Student: What are the two sequences?

Tutor: The target, a DUF2203 family protein from Actinomycetota, is: MDEFTLDEARALMPELRERAAIIVRLRADLAELSHALRVGRSGGGGVAEAKALEAHLEEALSWFGARGIEVKGIAPLLLDFPARLDGESVRLCWLEGDVQLAWYHRTDLGFPGRRPLPN

The starting design, a 94-residue minibinder, is: SDEEEFAFLDEKPKSIDDYFVKLFVKLIRRLWEAGDEGSEEYKKAAKKALKLIKKAIKKVDEDEKEDYKKFLKSQIPFDFFDFLEKYEDDFLDQ

Predicted starting complex, target first:
């Protein structure tokens, strides 16, 4: 079964935050380079560098999928952990900048259905 | 305070992605903390979010339009603006 307990997901927070910081840095570097390419201020190897950053970002994102964590977006970074609370299928939610995993939504609800986790 | 938290909106963006990511993280957090959809607190937070997004859009210069369009297509959730339009019709036409 490809689901987390709350304790399992929360135990990942230190490493998840380190991995998320890598994603945020790569996203920022790619955005800066993409802008430079658009306005003609990049050096001669700018397209190759952009492709390398895209590959690094994809590789870094694969860490989440390898652990069953769903990447719901990268700008901002939003991560969902498949889980079950009192028999109900839910997603435990982590938004870029969160210190603690503190939110969830029912699997059949989207963005507006989020609620705080019970301690 | 709101004035300190959103002071960056008074400046021209240096990077469209960073500017709007920072804004959207803050707004999504406030919506989550405002409680259940349909509550008065949520409605107030959603309307304030719309005002702040409009303020941010006004800072986008013509030469940055393509970066802004790319960011809108990559935002999360995909239909974040459609969600906010439950609280103000034609939001993106403003």
């Amino acid at each position: 079964m490809d689901e987390f307990t709350l304790d399992e997901a929360r135990a990942l927070m230190p490493e998840l935050r380190e991995r998320a910081a890598i994603i945020v840095r790569l996203r920022a570097d790619l955005a800066e380079l993409s802008h430079a390419l658009r306005v003609g201020r990049s050096g001669g190897g700018g397209v190759a560098e952009a492709k390398a950053l895209e590959a690094h970002l994809e590789e870094a994102l694969s860490w989440f999928g390898a652990r069953g964590i769903e990447v719901k977006g990268i700008a901002p970074l939003l991560l969902d952990f498949p889980a079950r609370l009192d028999g109900e299928s839910v997603r435990l939610c982590w938004l870029e900048g969160d210190v603690q995993l503190a939110w969830y939504h029912r699997t059949d609800l989207g963005f507006p259905g989020r609620r705080p986790l019970p301690n | 305070s709101d004035e300190e938290e959103f002071a960056f909106l008074d400046e021209k963006p240096k990077s469209i992605d960073d500017y709007f990511v920072k804004l959207f993280v803050k707004l999504i957090r406030r919506l989550w903390e405002a409680g259940d959809e349909g509550s008065e607190e949520y409605k107030k937070a959603a309307k304030k979010a719309l005002k702040l997004i409009k303020k941010a859009i006004k800072k986008v210069d013509e030469d940055e339009k393509e970066d802004y369009k790319k960011f809108l297509k990559s935002q999360i959730p995909f239909d974040f603006f459609d969600f906010l339009e439950k609280y103000e019709d034609d939001f993106l036409d403003q």

Student: Where do they meet?

Tutor: The site spans the target's helical face from R27 to R38, the stretch from K72 to P76, strand residues L95 and W103, and the loop from F111 to R115. The binder engages it mainly through helices 2, 4 and 5. None of these binders has been made or tested, so all structures and outcomes are predictions.

Student: What happens with S1D and D18K in the binder?

Tutor: The pair is predicted to be neutral and is not kept. Position 1 stays clear of the target. K18, on helix 2, gains a salt bridge to target E32, but the binder repositions and loses contacts with target P76, F111 and W103, which may cancel the gain.

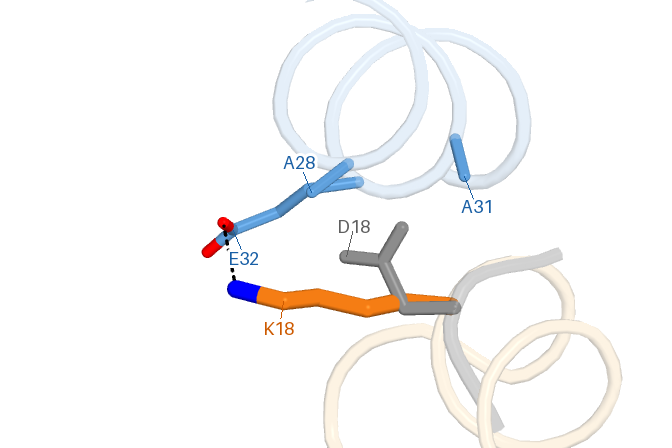
D18K near target A28, A31 and E32, with the old binder laid onto the new pose; old side chains are gray, new ones orange and target residues blue. The close-ups each come from a single predicted structure, whose polar contacts are dashed; the text goes by what most predictions agree on, which may be fewer bonds.

Student: And V21T with Q75Y?

Tutor: This variant is predicted to improve binding and becomes the best design so far. On helix 2, T21 keeps valine's contacts with target R27 and A75, though not P76. On helix 4, Q75 only grazed target A75, whereas Y75 lies against I74 and A75 and hydrogen-bonds to both, backbone to backbone. That closer fit may explain the gain, though neither change is isolated.

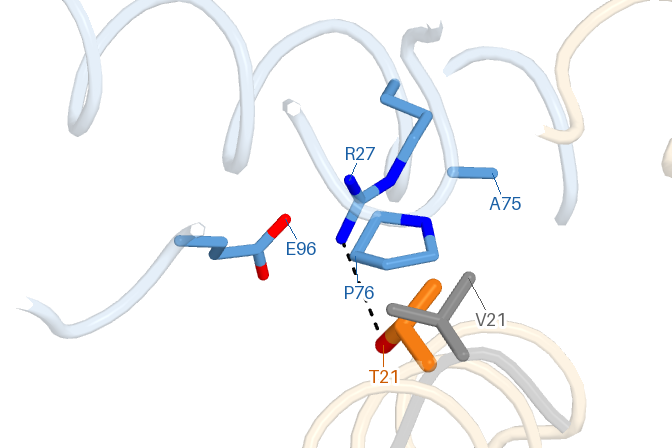
V21T beside target R27, A75, P76 and E96.

Student: What about F24M and D79E?

Tutor: Together they are predicted to be neutral, so neither is adopted. M24 touches target P76 as phenylalanine did. On helix 5, the longer E79 forms salt bridges with target K72 and R114, while binder T21 loses target A75. The added charge pairs bring no net benefit here.

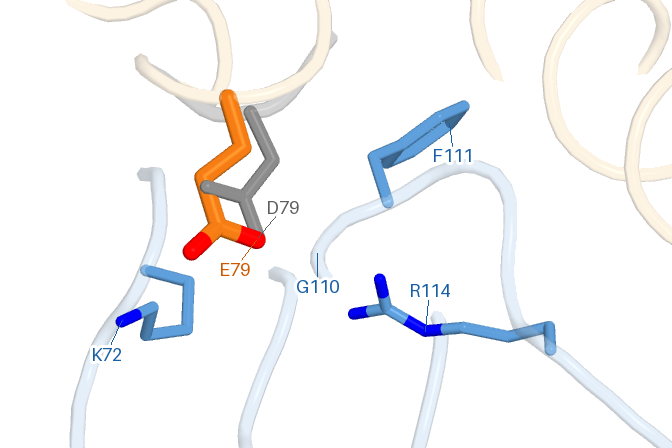
D79E among target K72, G110, F111 and R114.

Student: How do T21H and R29S fare?

Tutor: They are predicted to destabilize the complex severely and are dropped. No reliable binding arrangement emerges, so only the old contacts offer clues. Binder R29, on helix 2, touched target L95, hydrogen-bonded to the E96 backbone and paired with D98. Serine is probably too short for that, and histidine may crowd T21's place beside target R27 and A75.

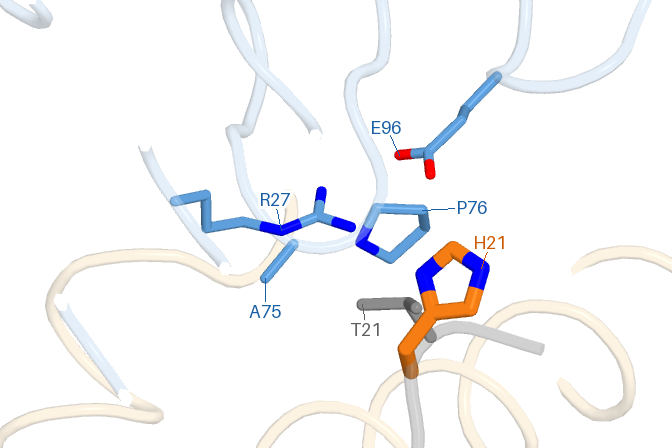
T21H beside target R27, A75, P76 and E96.

Student: What do Y68V and F71L do?

Tutor: Their predicted effect is neutral, and the best design so far stands. These smaller helix 4 residues give up contacts with target H35 and A31, respectively. Binder D67 picks up target H35 and binder E66 meets target R38, perhaps compensating.

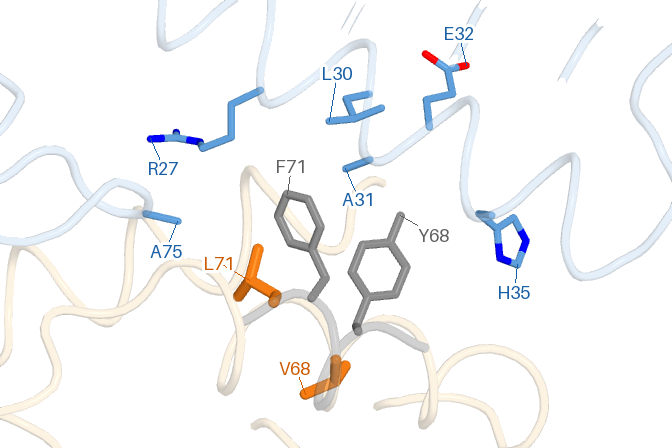
F71L and Y68V near target R27, A31, H35 and A75.

Student: And E64D with D79Y?

Tutor: That variant is inferior by the score and is set aside. Shortening E64 on helix 4 removes its hydrogen bond to target H35. Y79 rests against target F111 but offers no charge for nearby K72. Binder Y75 also loses its backbone bond to target I74.

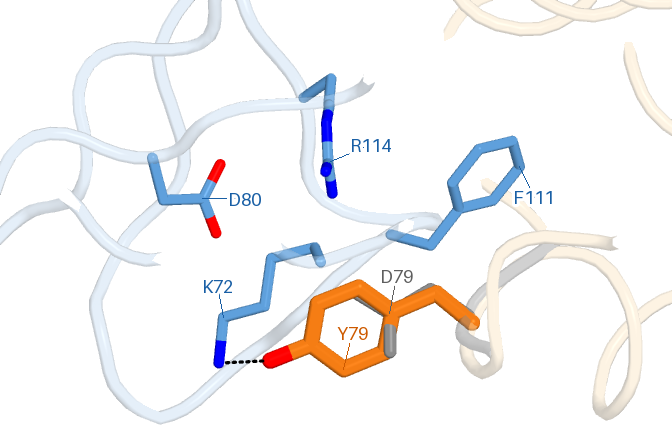
D79Y near target K72, D80, F111 and R114.

Student: What about R29Y and Y68Q?

Tutor: They are predicted to impair binding and are not kept. Y29 contacts target L95 and W103, but the salt bridge to D98 becomes a hydrogen bond, and the bond to the E96 backbone disappears. Q68 lets go of target H35, and binder Y75 loses its backbone bonds. Since losing the same H35 contact was tolerated with V68, position 29 is the likelier cause.

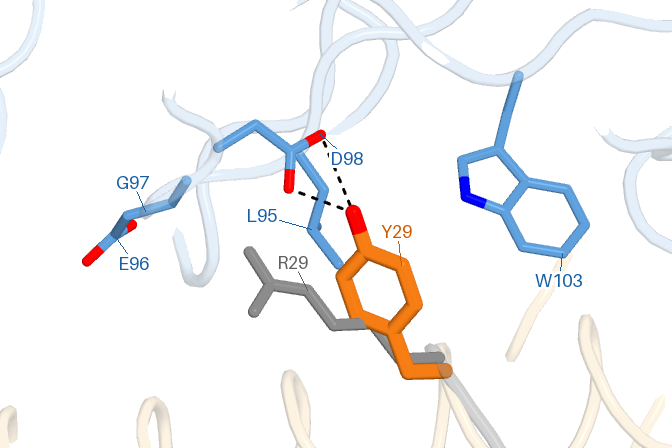
R29Y beside target L95, E96, D98 and W103.

Student: How does V25I with D79E turn out?

Tutor: It is predicted to stabilize the complex, making it the best design so far. The larger I25 on helix 2 keeps target P76 and trades L95 for E96. E79 again bridges to target K72 and R114. D79E was neutral alongside F24M, so either isoleucine helps here or methionine masked a benefit there.

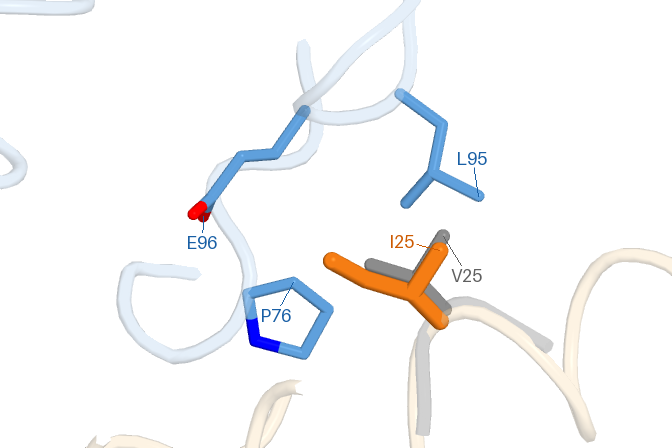
V25I beside target P76, L95 and E96.

Student: And R29K with Y75I?

Tutor: This pair is predicted to be deleterious and is rejected. K29 retains the salt bridge to target D98 but not the bond to the E96 backbone, which suggests that arginine supplies more than charge. I75 keeps only a contact with target A75, losing I74 and the backbone bonds.

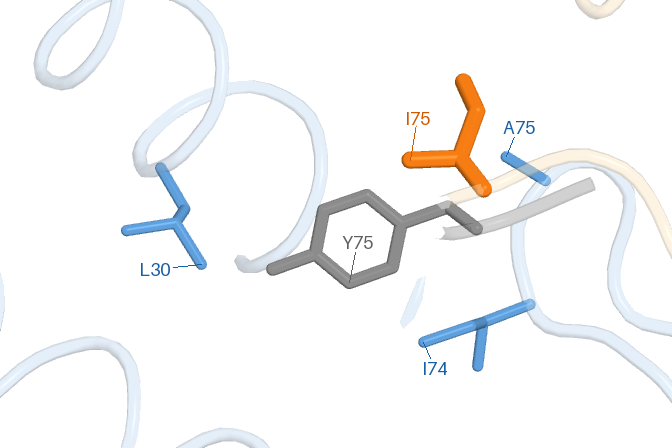
Y75I near target L30, I74 and A75.

Student: What comes of E64Q, D67E and E79N?

Tutor: The variant is inferior by the score, so nothing carries over. On helix 4, Q64 and E67 only brush target H35 and R38, where their predecessors sat more firmly. Short, uncharged N79 loses target K72, R114 and F111. Binder Y75's backbone bonds go too, so blame is hard to assign.

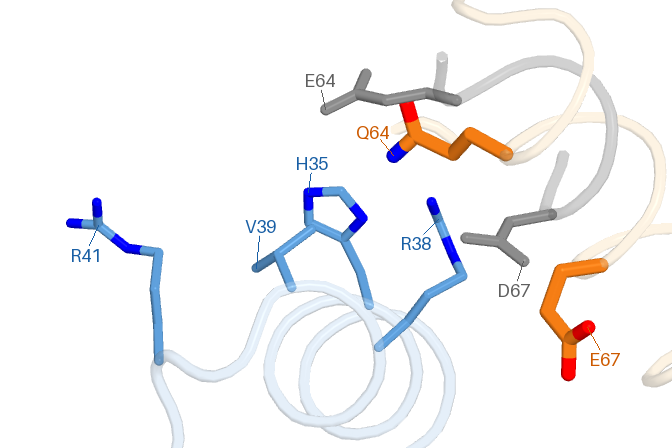
D67E and E64Q near target H35, R38, V39 and R41.

Student: What about E37I, P77F and F78L?

Tutor: They are predicted to impair binding and are discarded. Loop residue I37 still touches target P112. Binder P77 nestled against target G73, P76 and L78, and binder F78 made a backbone bond to target K72; neither replacement holds a contact. Proline's rigid ring may shape the turn into helix 5.

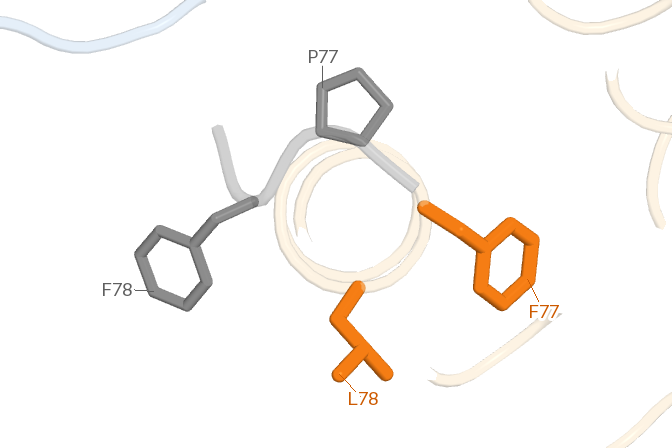
P77F and F78L, with the old binder laid onto the new pose and no target residue close enough to draw.

Student: And I16V, R29W and I76K?

Tutor: These are predicted to be strongly deleterious and are not adopted. The complex cannot be modelled with confidence. Binder I16 and I76 had only glancing contacts, with target A31 and A75, so suspicion falls on the bulky, uncharged W29, which cannot form a salt bridge with target D98. That remains an inference.

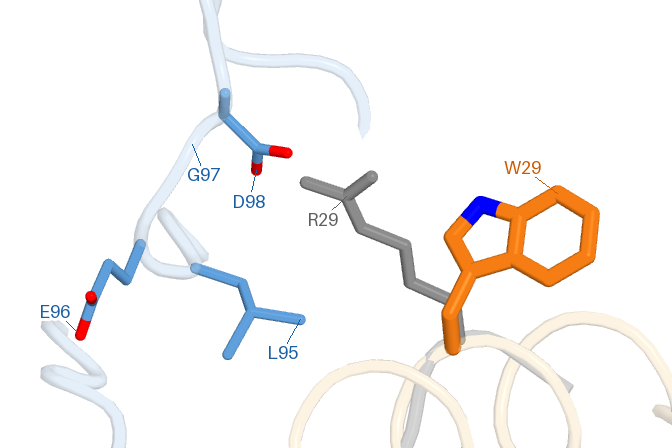
R29W near target L95, E96, G97 and D98, with the variant laid onto the earlier design's pose.

Student: How do D17E and I76A fare?

Tutor: They are predicted to be neutral and are left behind. On helix 2, E17 keeps the salt bridge to target R27 and extends to A31. Loop residue A76 remains marginal. Elsewhere, contacts with target F111, A31 and K72 from other binder residues fade, possibly offsetting the extra reach.

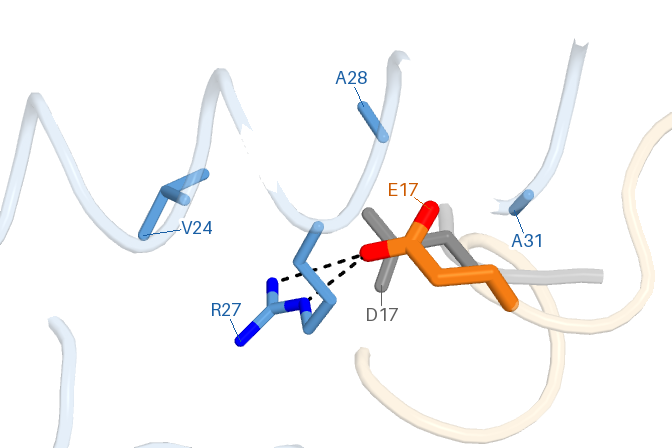
D17E beside target V24, R27, A28 and A31.

Student: And D17E with S74K?

Tutor: This combination is predicted to be beneficial and becomes the best design so far. E17 behaves as before. On helix 4, S74 had no lasting partner, whereas K74 reaches target E54 for a salt bridge, and binder Y75 gains target L57. The contrast with the previous variant points toward lysine, although I76A is also absent.

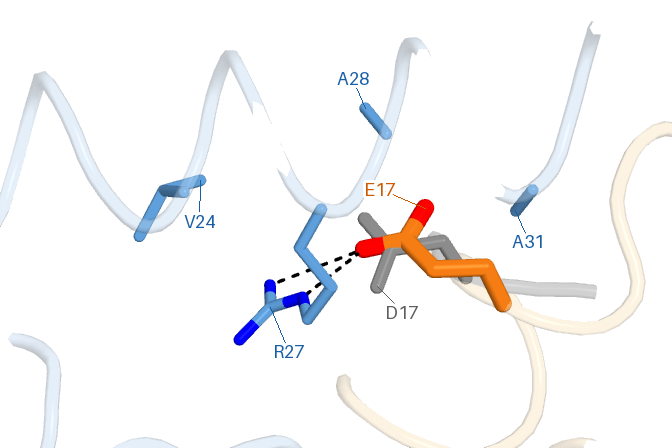
D17E with target V24, R27, A28 and A31.

Student: What do D67T and Y75Q do?

Tutor: They are predicted to impair binding sharply and are dropped. T67 still touches target R38 but cannot form the salt bridge. Q75 keeps the backbone bonds to target I74 and A75, yet loses the ring's packing against them and L57. Backbone bonding alone appears insufficient, though the lost charge may also matter.

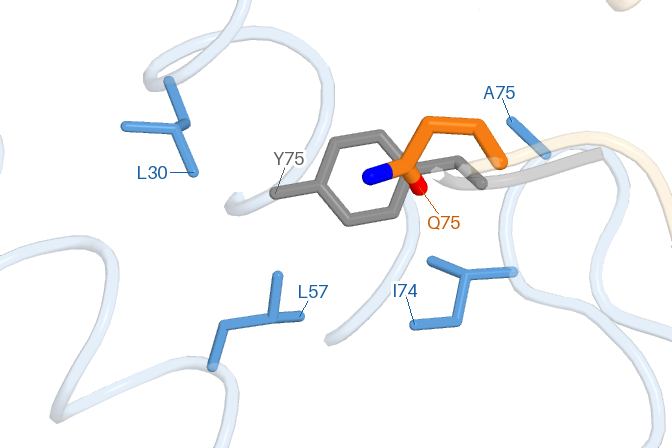
Y75Q near target L30, L57, I74 and A75.

Student: What about Y42S, F83V and D89K?

Tutor: This variant is superior by the score and becomes the best design so far. S42, on helix 3, largely withdraws from target P112. V83, on helix 5, still meets target F111 and P112, and loop position 89 stays out of contact. Helix 2 gains contacts with target L95, W103 and G113, while binder E79 loses target R114. Smaller side chains may let helix 2 settle closer, but the cause is unclear.

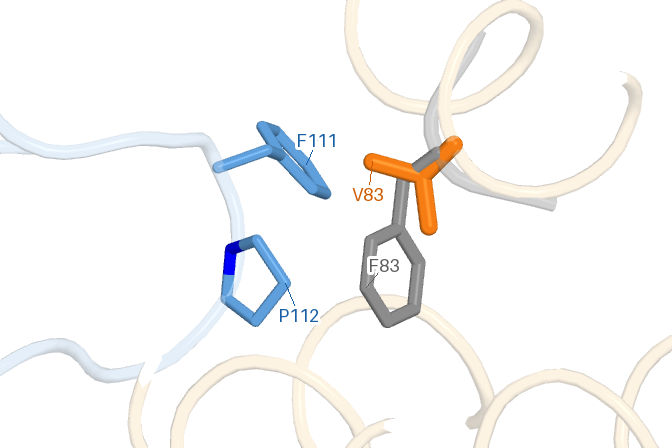
F83V against target F111 and P112.

Student: And D36E with E66L?

Tutor: They are predicted to destabilize the complex greatly and are not kept. Loop residue E36 preserves the salt bridge to target R115, while L66, on helix 4, loses target R38. The binder moves, and its E17 parts from target R27 and A28. The local contacts alone hardly explain so large a drop.

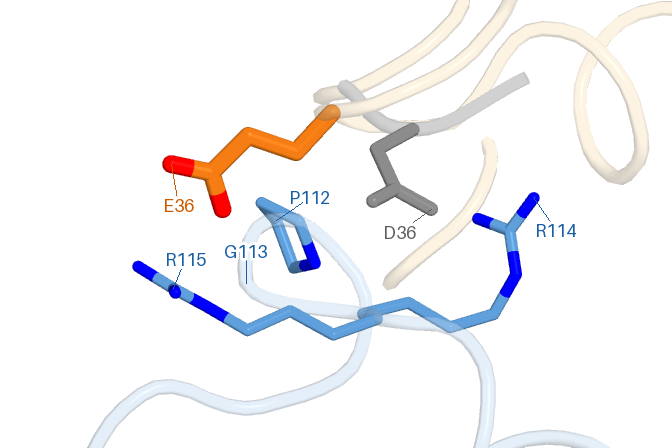
D36E near target P112, G113, R114 and R115, with the old binder laid onto the new pose.

Student: What happens with E33K and D36K?

Tutor: The pair is predicted to be highly deleterious and is rejected. No dependable complex is predicted. Binder E33 lay against target W103, and binder D36 paired with target R115. Putting positive charges beside target R114 and R115 plausibly replaces attraction with repulsion.

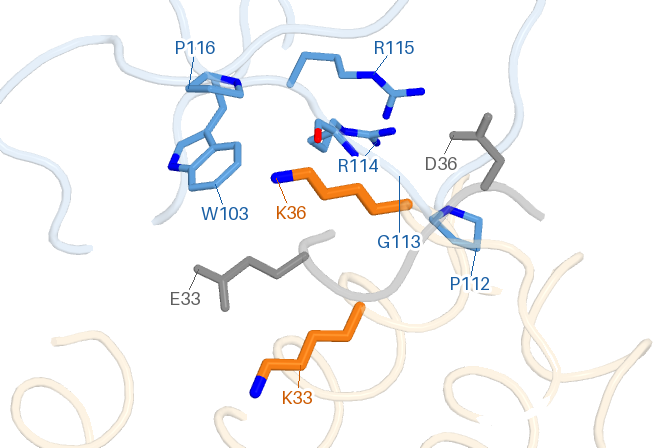
D36K and E33K near target W103, R114 and R115, with the variant laid onto the earlier design's pose.

Student: Which design is best overall?

Tutor: The one carrying D17E, T21 from V21T, V25I, Y42S, S74K, Q75Y, D79E, F83V and D89K. It is far superior to the start by the score, with a confidently predicted interface. Its sequence is: SDEEEFAFLDEKPKSIEDYFTKLFIKLIRRLWEAGDEGSEESKKAAKKALKLIKKAIKKVDEDEKEDYKKFLKKYIPFEFFDVLEKYEKDFLDQ

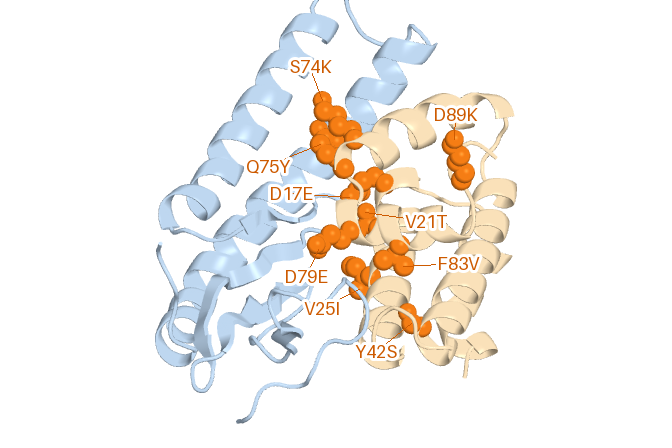
The final complex, with the target pale blue, the binder pale orange and side chains differing from the start as orange spheres.

Student: So what does this target want from a binder?

Tutor: The predictions favor a hydrophobic core, with binder I25, I28, W32 and F80 covering target P76, L95, W103 and F111, although the core's last three residues were never varied. They also favor tyrosine at binder position 75 against target L30, L57, I74 and A75, with proline at 77.

Around that core they favor matched charges: binder R29 for target D98, binder K74 for target E54, and acids at binder positions 17, 36, 67 and 79 for target R27, R115, R38 and K72. Binder positions 42, 68, 71 and 83 appear to tolerate smaller residues.

They disfavor replacing binder R29 or Y75, putting lysines at 33 and 36, and disturbing the acids at 64, 66 and 67 near target H35 and R38. Because the changes come in groups, each preference is an inference, and an extra salt bridge does not by itself guarantee better predicted binding.